Substitutions in a minibinder against an Anaerolineae peptidase C39 domain

The target is a peptidase C39 domain-containing protein from Anaerolineae: MPGNDSQRAYVILSLPFFFQETSESCVAACLRMVLAYWGIKEEEAALRECCQTTRLGTTFPNAAQCVRGFGLQVDEVSGVTWNDLQSWLSNDVYPILSVNLFPLEARWAAHAVAVEQADEQEVVYLDPLFGRRVSDRIPFEQAWQMRRSKALLIRP

The starting binder, our first parent sequence, is: NIVALLDELTADMPDEDFDAFWAEFNENFSDLTREVVEAMTDEELERAKERVIAFYEEFKRRQ

Here is the predicted structure of the unmutated complex.
Amino acid sequence: MPGNDSQRAYVILSLPFFFQETSESCVAACLRMVLAYWGIKEEEAALRECCQTTRLGTTFPNAAQCVRGFGLQVDEVSGVTWNDLQSWLSNDVYPILSVNLFPLEARWAAHAVAVEQADEQEVVYLDPLFGRRVSDRIPFEQAWQMRRSKALLIRP
Amino acid sequence: NIVALLDELTADMPDEDFDAFWAEFNENFSDLTREVVEAMTDEELERAKERVIAFYEEFKRRQ
């Protein structure tokens, strides 16, 4: 029903935020955020064990295997575009991205963040080290491309 | 620039080597913050690129 009957209150959902609990647990923290969005509440320590976090962090294949154990759909992608990112967000898929921190925080470290919003000019992301952040598209896209534009897509 | 050089050098690395490379690079190039790199003269930048290439060649030799 269009017009007056189509006006309704709706809840704009956002990702719950969790700081990473160890220096190597950025992927596990991002998993915790996205799983909590889908109603699955787990402690980070359980997620580190599930996805086999090591001193080098967590690979996206290991994270994906962990996610499947919760009955969610997961896809690993690479070499994808900013338009793909915007398309996922428009369909309520909040991706976990692999980034290199150099364009963002001046360190060459590999890192994981969850993306909440993106448009042609900027991105809002949840960084398990630094909190909820806003970046211009250009440096963020560079950070993502340095990690081969890898993403983990989690759906119910 | 240094990011473009690194993209070129790492383009064909298998994923496992790629992750190991970046972990070692981060440990060995912590002095090259974005602030430092942005302040470099052209001569300093060329020396930094040479250092990056030498590091890459040493890493590749060990694979």

All structures here, and all judgments of whether binding rises, falls or holds, are computed rather than measured.

Compared with the parent sequence, does the V3E, R34K, V37L version have improved predicted binding? No, it declines sharply. In the first helix, Val3 lies against target Phe102, Trp108, Gln142 and Met146, whereas glutamate reaches only Phe102. In the third, Lys34 loses the arginine's hydrogen bonds to the backbone of target Phe102 and Pro103, while Leu37 still meets Phe102. Either loss could matter.

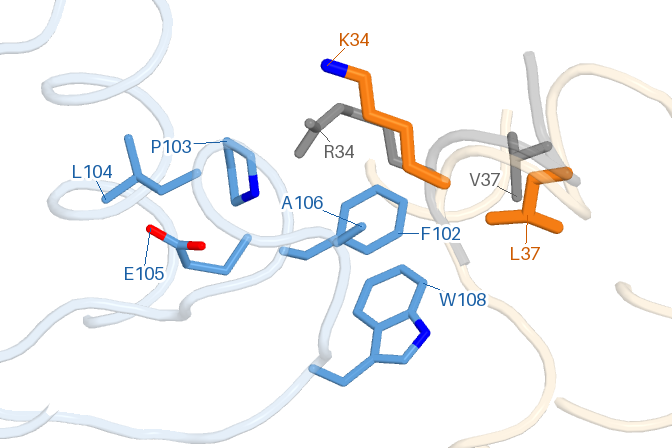
R34K and V37L near target Phe102, Pro103 and Ala106, with old side chains gray, new ones orange and target residues blue. Here and below, any dashes link polar atoms that lie close in one sampled model; a bond that most other predictions lack is treated as absent in the text.

Do L6N, A11W and M13R make this a weaker binder? Yes, much weaker in the prediction, with no reliable placement on the target. Binder Leu6 rests on target Trp108, a ring that polar asparagine probably suits less well. The other substitutions alter residues beside target Arg148 and may share the blame.

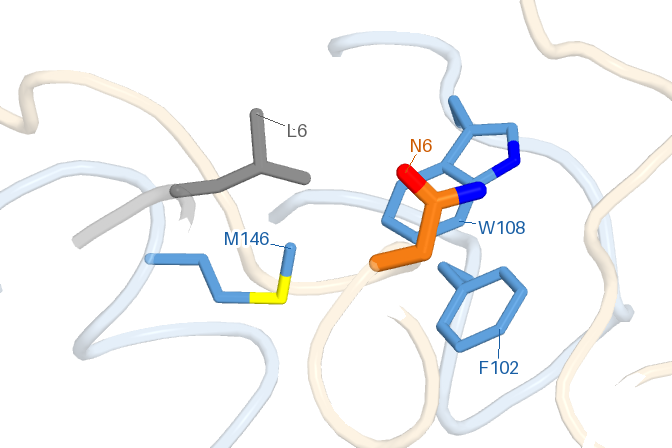
L6N laid onto the parent's pose, near target Phe102, Trp108 and Met146.

How does the I2L, D7E, N26D variant stack up against the parent sequence? Ahead of it in predicted binding, so it becomes the parent. In the second helix, Asp26 stays against target Trp108 and Ala109 and adds hydrogen bonds to Asn100 and the Ala110 backbone. These plausibly help, though no substitution is tested alone. Leu2 gives up its contact with Trp108, and Glu7 only grazes the target.

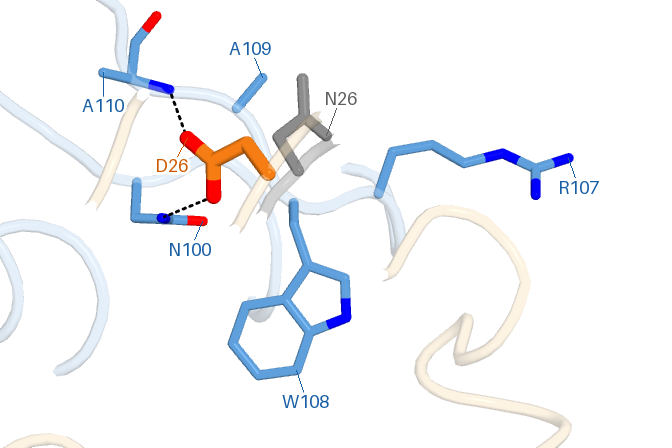
N26D among target Asn100, Trp108, Ala109 and Ala110.

Would you keep or drop the M13E, F18I, F25N variant? Drop it; predicted binding suffers badly, and no dependable complex emerges. The parent's Phe18 leans on target Arg147 and Arg148, and its Phe25 on Trp108. Removing both rings may strip away too much contact surface.

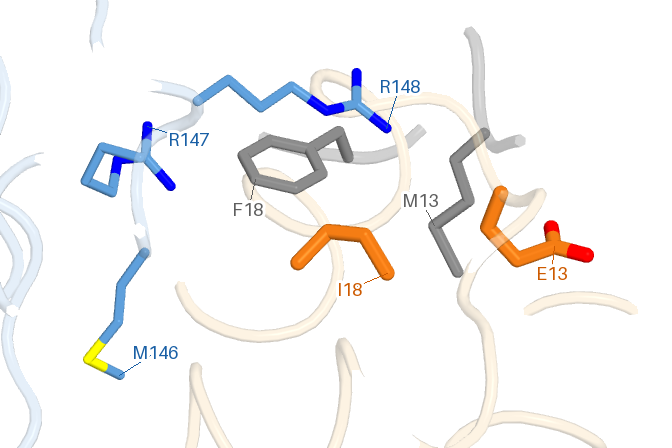
F18I and M13E laid onto the parent's pose, near target Arg147 and Arg148.

True or false: the V3I, D12G, F18E variant is predicted to bind less tightly than the parent sequence. True, far less. Ile3 preserves the valine's contacts, and Glu18 forms salt bridges with target Arg147 and Arg148, so the contacts explain this poorly. Glycine may loosen the binder's loop, and nearby Thr10 does lose its backbone hydrogen bond to Arg148.

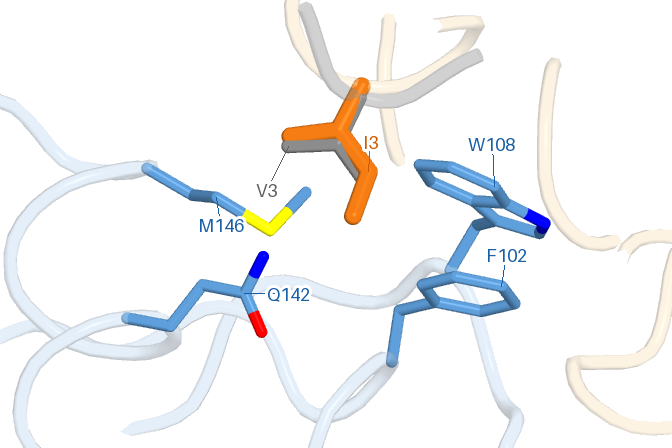
V3I beside target Phe102, Trp108 and Met146.

Is the combination of E7L, P14D and F18K likely to strengthen binding? No, it is predicted to weaken it greatly, leaving the binder's position uncertain. Lys18 would put a positive charge beside target Arg147 and Arg148, and losing Pro14 may reshape the binder's loop.

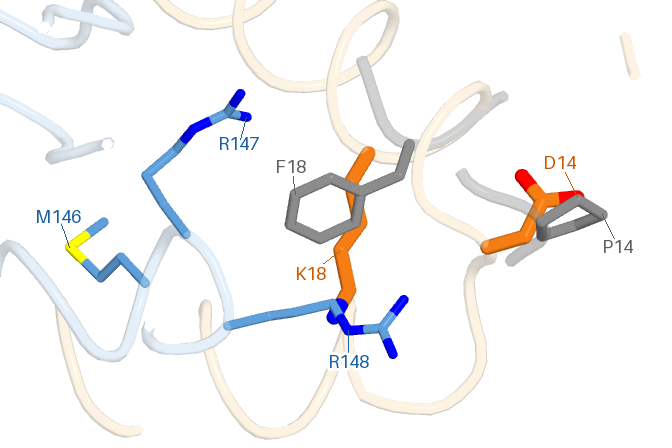
F18K and P14D near target Arg147 and Arg148.

Does the L6F, D15E, F18W version improve on the parent's predicted binding? No, it falls steeply, with no trustworthy arrangement to inspect. Each side chain keeps its character but grows. That might crowd target Trp108, next to binder position 6, or Arg148, next to positions 15 and 18.

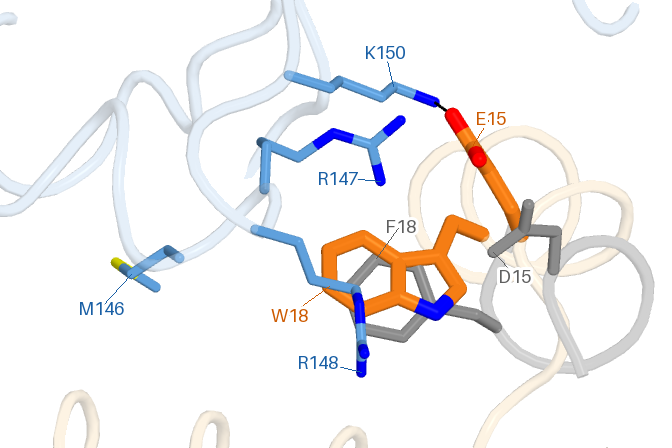
F18W and D15E near target Arg147, Arg148 and Lys150.

Do F18L, D26Y and R34I weaken the binder? Yes, severely, according to a prediction that cannot settle on a binding mode. Isoleucine cannot donate Arg34's side-chain hydrogen bonds to the target backbone, and bulky tyrosine is unlikely to reproduce Asp26's bond to target Asn100.

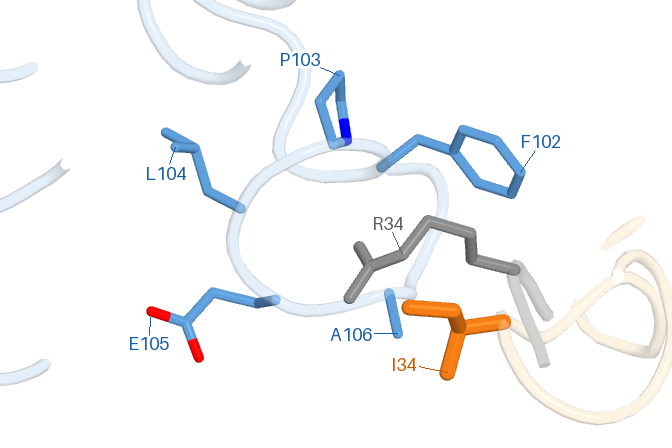
R34I laid onto the parent's pose, near target Phe102, Pro103 and Ala106.

Where does the F18E, A23F, D26E variant stand against the parent sequence? Ahead in predicted binding, and it is carried forward as the parent. All the substitutions lie in the second helix. Glu18 forms salt bridges with target Arg147, Arg148 and Lys150. Phe23 reaches target Leu56, where alanine made no lasting contact, and Glu26 trades the aspartate's hydrogen bonds for a salt bridge with Arg107.

Acids complement these basic residues, and a ring suits the leucine. Yet F18E also appeared in a losing round, so its value probably depends on the accompanying substitutions.

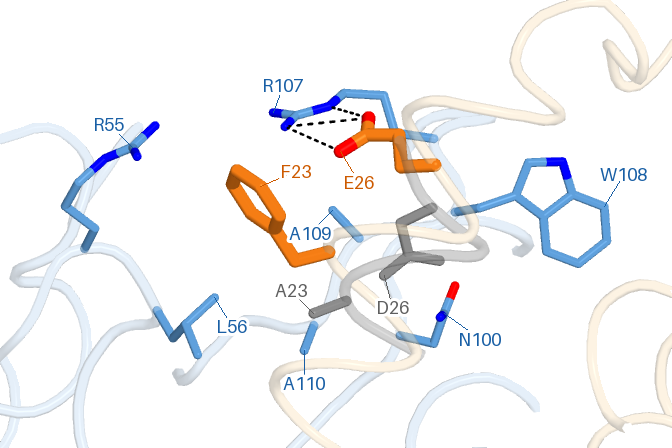
D26E and A23F near target Leu56, Arg107 and Trp108.

Keep or drop the L6F, A11G, E18Y variant? Drop it; modelled binding is far poorer, and the binder finds no convincing fit. Tyrosine cannot make Glu18's salt bridges, and glycine may destabilize the first helix. L6F has now appeared in another losing round, though never alone.

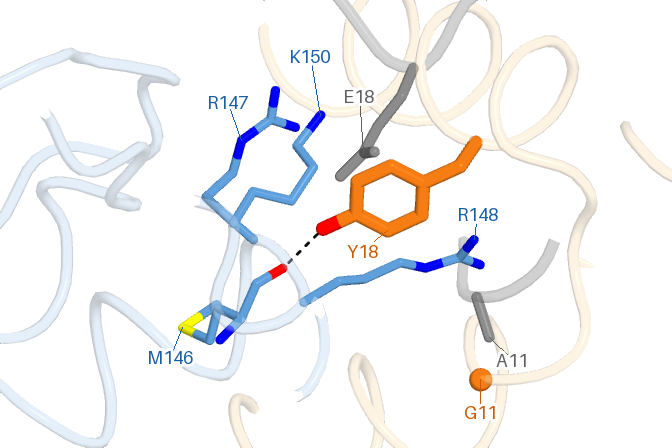
E18Y and A11G near target Arg147, Arg148 and Lys150.

True or false: the E7T, F23A, E26D variant is expected to bind less tightly than the parent sequence. True, plainly so, though the loss is not drastic. Ala23 only brushes target Leu56, and Thr7 loosens the contact with Met146. Asp26 still pairs with target Arg107, so lost packing seems a likelier cause than the shorter acid.

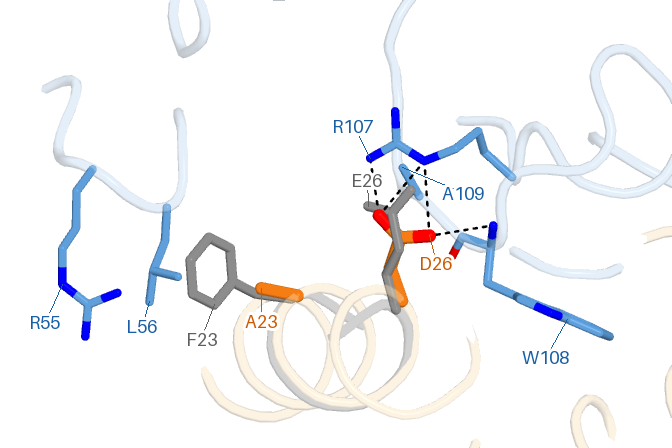
E26D and F23A near target Leu56, Arg107 and Trp108.

Are V3D, E18D and F25I likely to strengthen binding? No, a large loss is predicted, and the docking is unreliable. Asp3 brings charge to the nonpolar surface of target Trp108 and Met146, while Ile25 removes a ring from beside Trp108. Asp18 retains its charge but may lack the glutamate's reach.

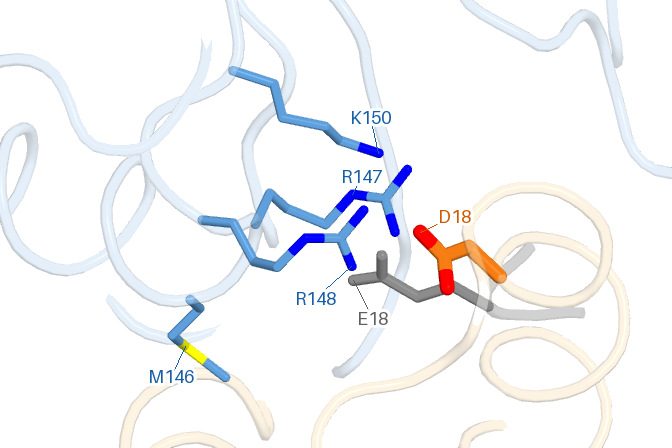
E18D laid onto the parent's pose, near target Arg147, Arg148 and Lys150.

Does the D15T, F29H, L32Q version show improved predicted binding over the parent sequence? No, it declines greatly. Thr15 gives up the aspartate's salt bridges to target Arg148 and Lys150, and escaping the like charge of Glu76 apparently does not compensate. In the binder's second loop, Gln32 keeps the backbone hydrogen bond to target Trp108 but loses the leucine's packing. His29, like the phenylalanine, hardly meets that residue.

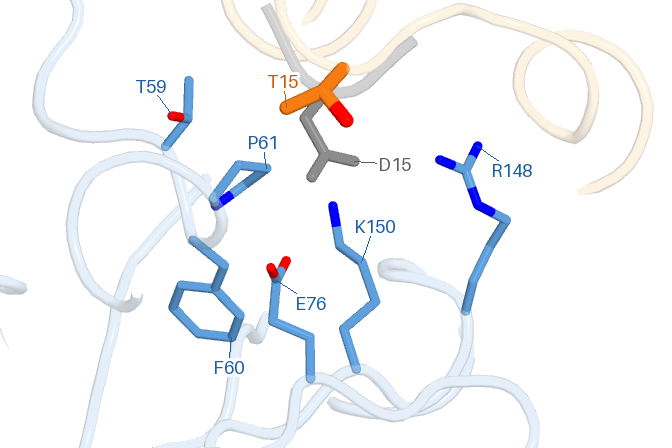
D15T among target Thr59, Glu76, Arg148 and Lys150.

Do L6M, F23Y and L32R make a weaker binder? Yes, far weaker by prediction. Met6 and Tyr23 retain their contacts with target Trp108 and Leu56, respectively. The visible loss is again at binder position 32, where arginine keeps the backbone bond without nestling against Trp108.

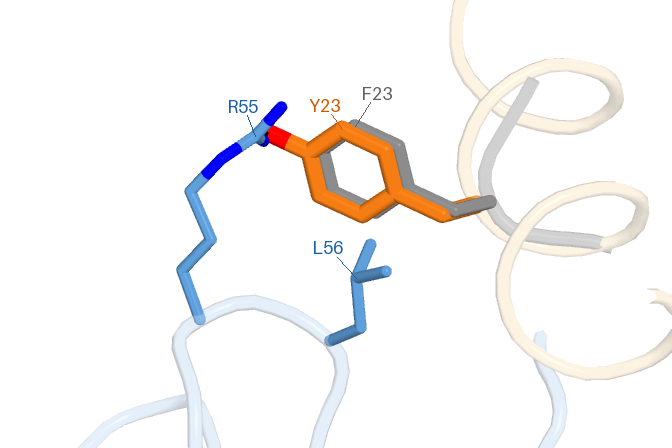
F23Y beside target Arg55 and Leu56.

How does the M13I, A20V, L32M variant compare with the parent sequence? Far behind in predicted binding. Val20 gains contact with target Leu56, and Ile13 remains marginal. However, even nonpolar Met32 fails to pack against target Trp108, suggesting that leucine's shape matters. Binder Asp15 also slips away from target Thr59 and Pro61.

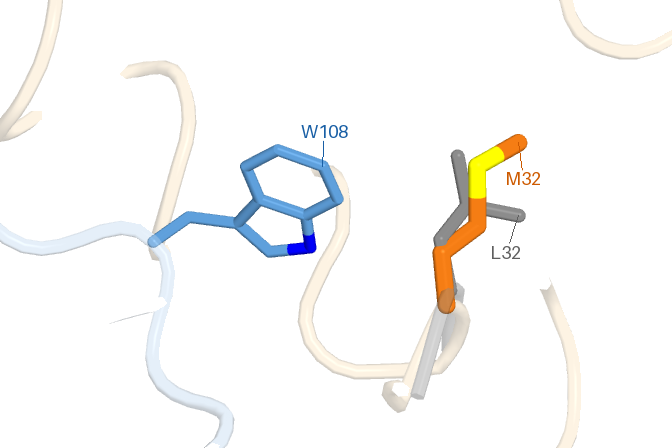
L32M beside target Trp108.

Would you keep or drop the D15N, W22Y, L32I variant? Drop it; computed binding suffers heavily. Neutral Asn15 offers a hydrogen bond to target Lys150 in place of salt bridges. The smaller Tyr22 holds target Arg147 but loses Ala110, and Ile32 also misses the leucine's contact with the Trp108 side chain.

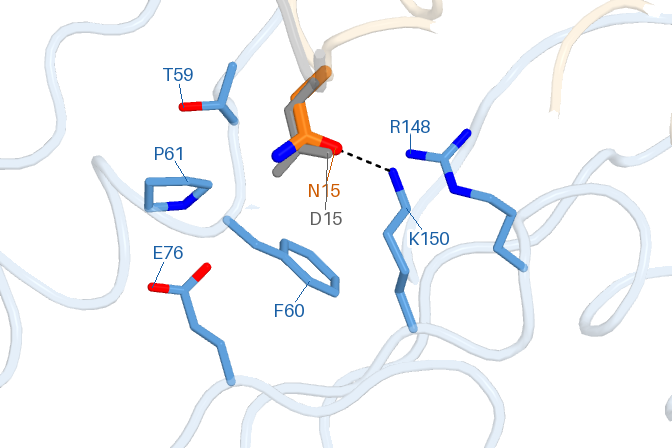
D15N among target Thr59, Arg148 and Lys150.

The best design overall comes from the F18E, A23F, D26E round and is predicted to bind far better than the start. It carries I2L, D7E, F18E, A23F and N26E relative to the starting binder: NLVALLEELTADMPDEDEDAFWFEFEENFSDLTREVVEAMTDEELERAKERVIAFYEEFKRRQ

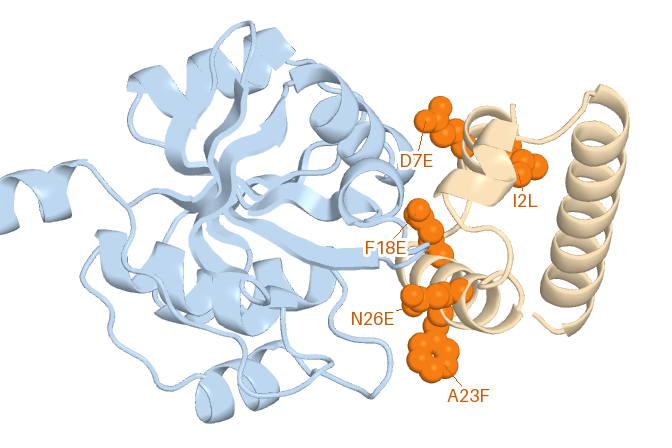
The final complex, with the target pale blue, the binder pale orange and side chains that differ from the start as orange spheres.

What does this target want from a binder? The predictions favor nonpolar side chains around target Trp108, supplied by binder Val3, Leu6, Phe25 and Leu32. They also favor acids facing the target's basic residues: Asp15, Glu18 and Asp19 at the patch formed by Arg147, Arg148 and Lys150, and an acid at position 26 beside Arg107. Binder Trp22 covers target Ala110 and Arg147, Phe23 reaches Leu56, and Val37 meets Phe102, while Arg34 donates hydrogen bonds to the backbone of target Phe102 and Pro103.

The predictions disfavor charge at binder position 3, a neutral residue at 15, a positive one at 18, and replacements for Leu6, Phe25, Leu32 or Arg34, even chemically similar ones. Because every round combines substitutions, each of these preferences remains an inference.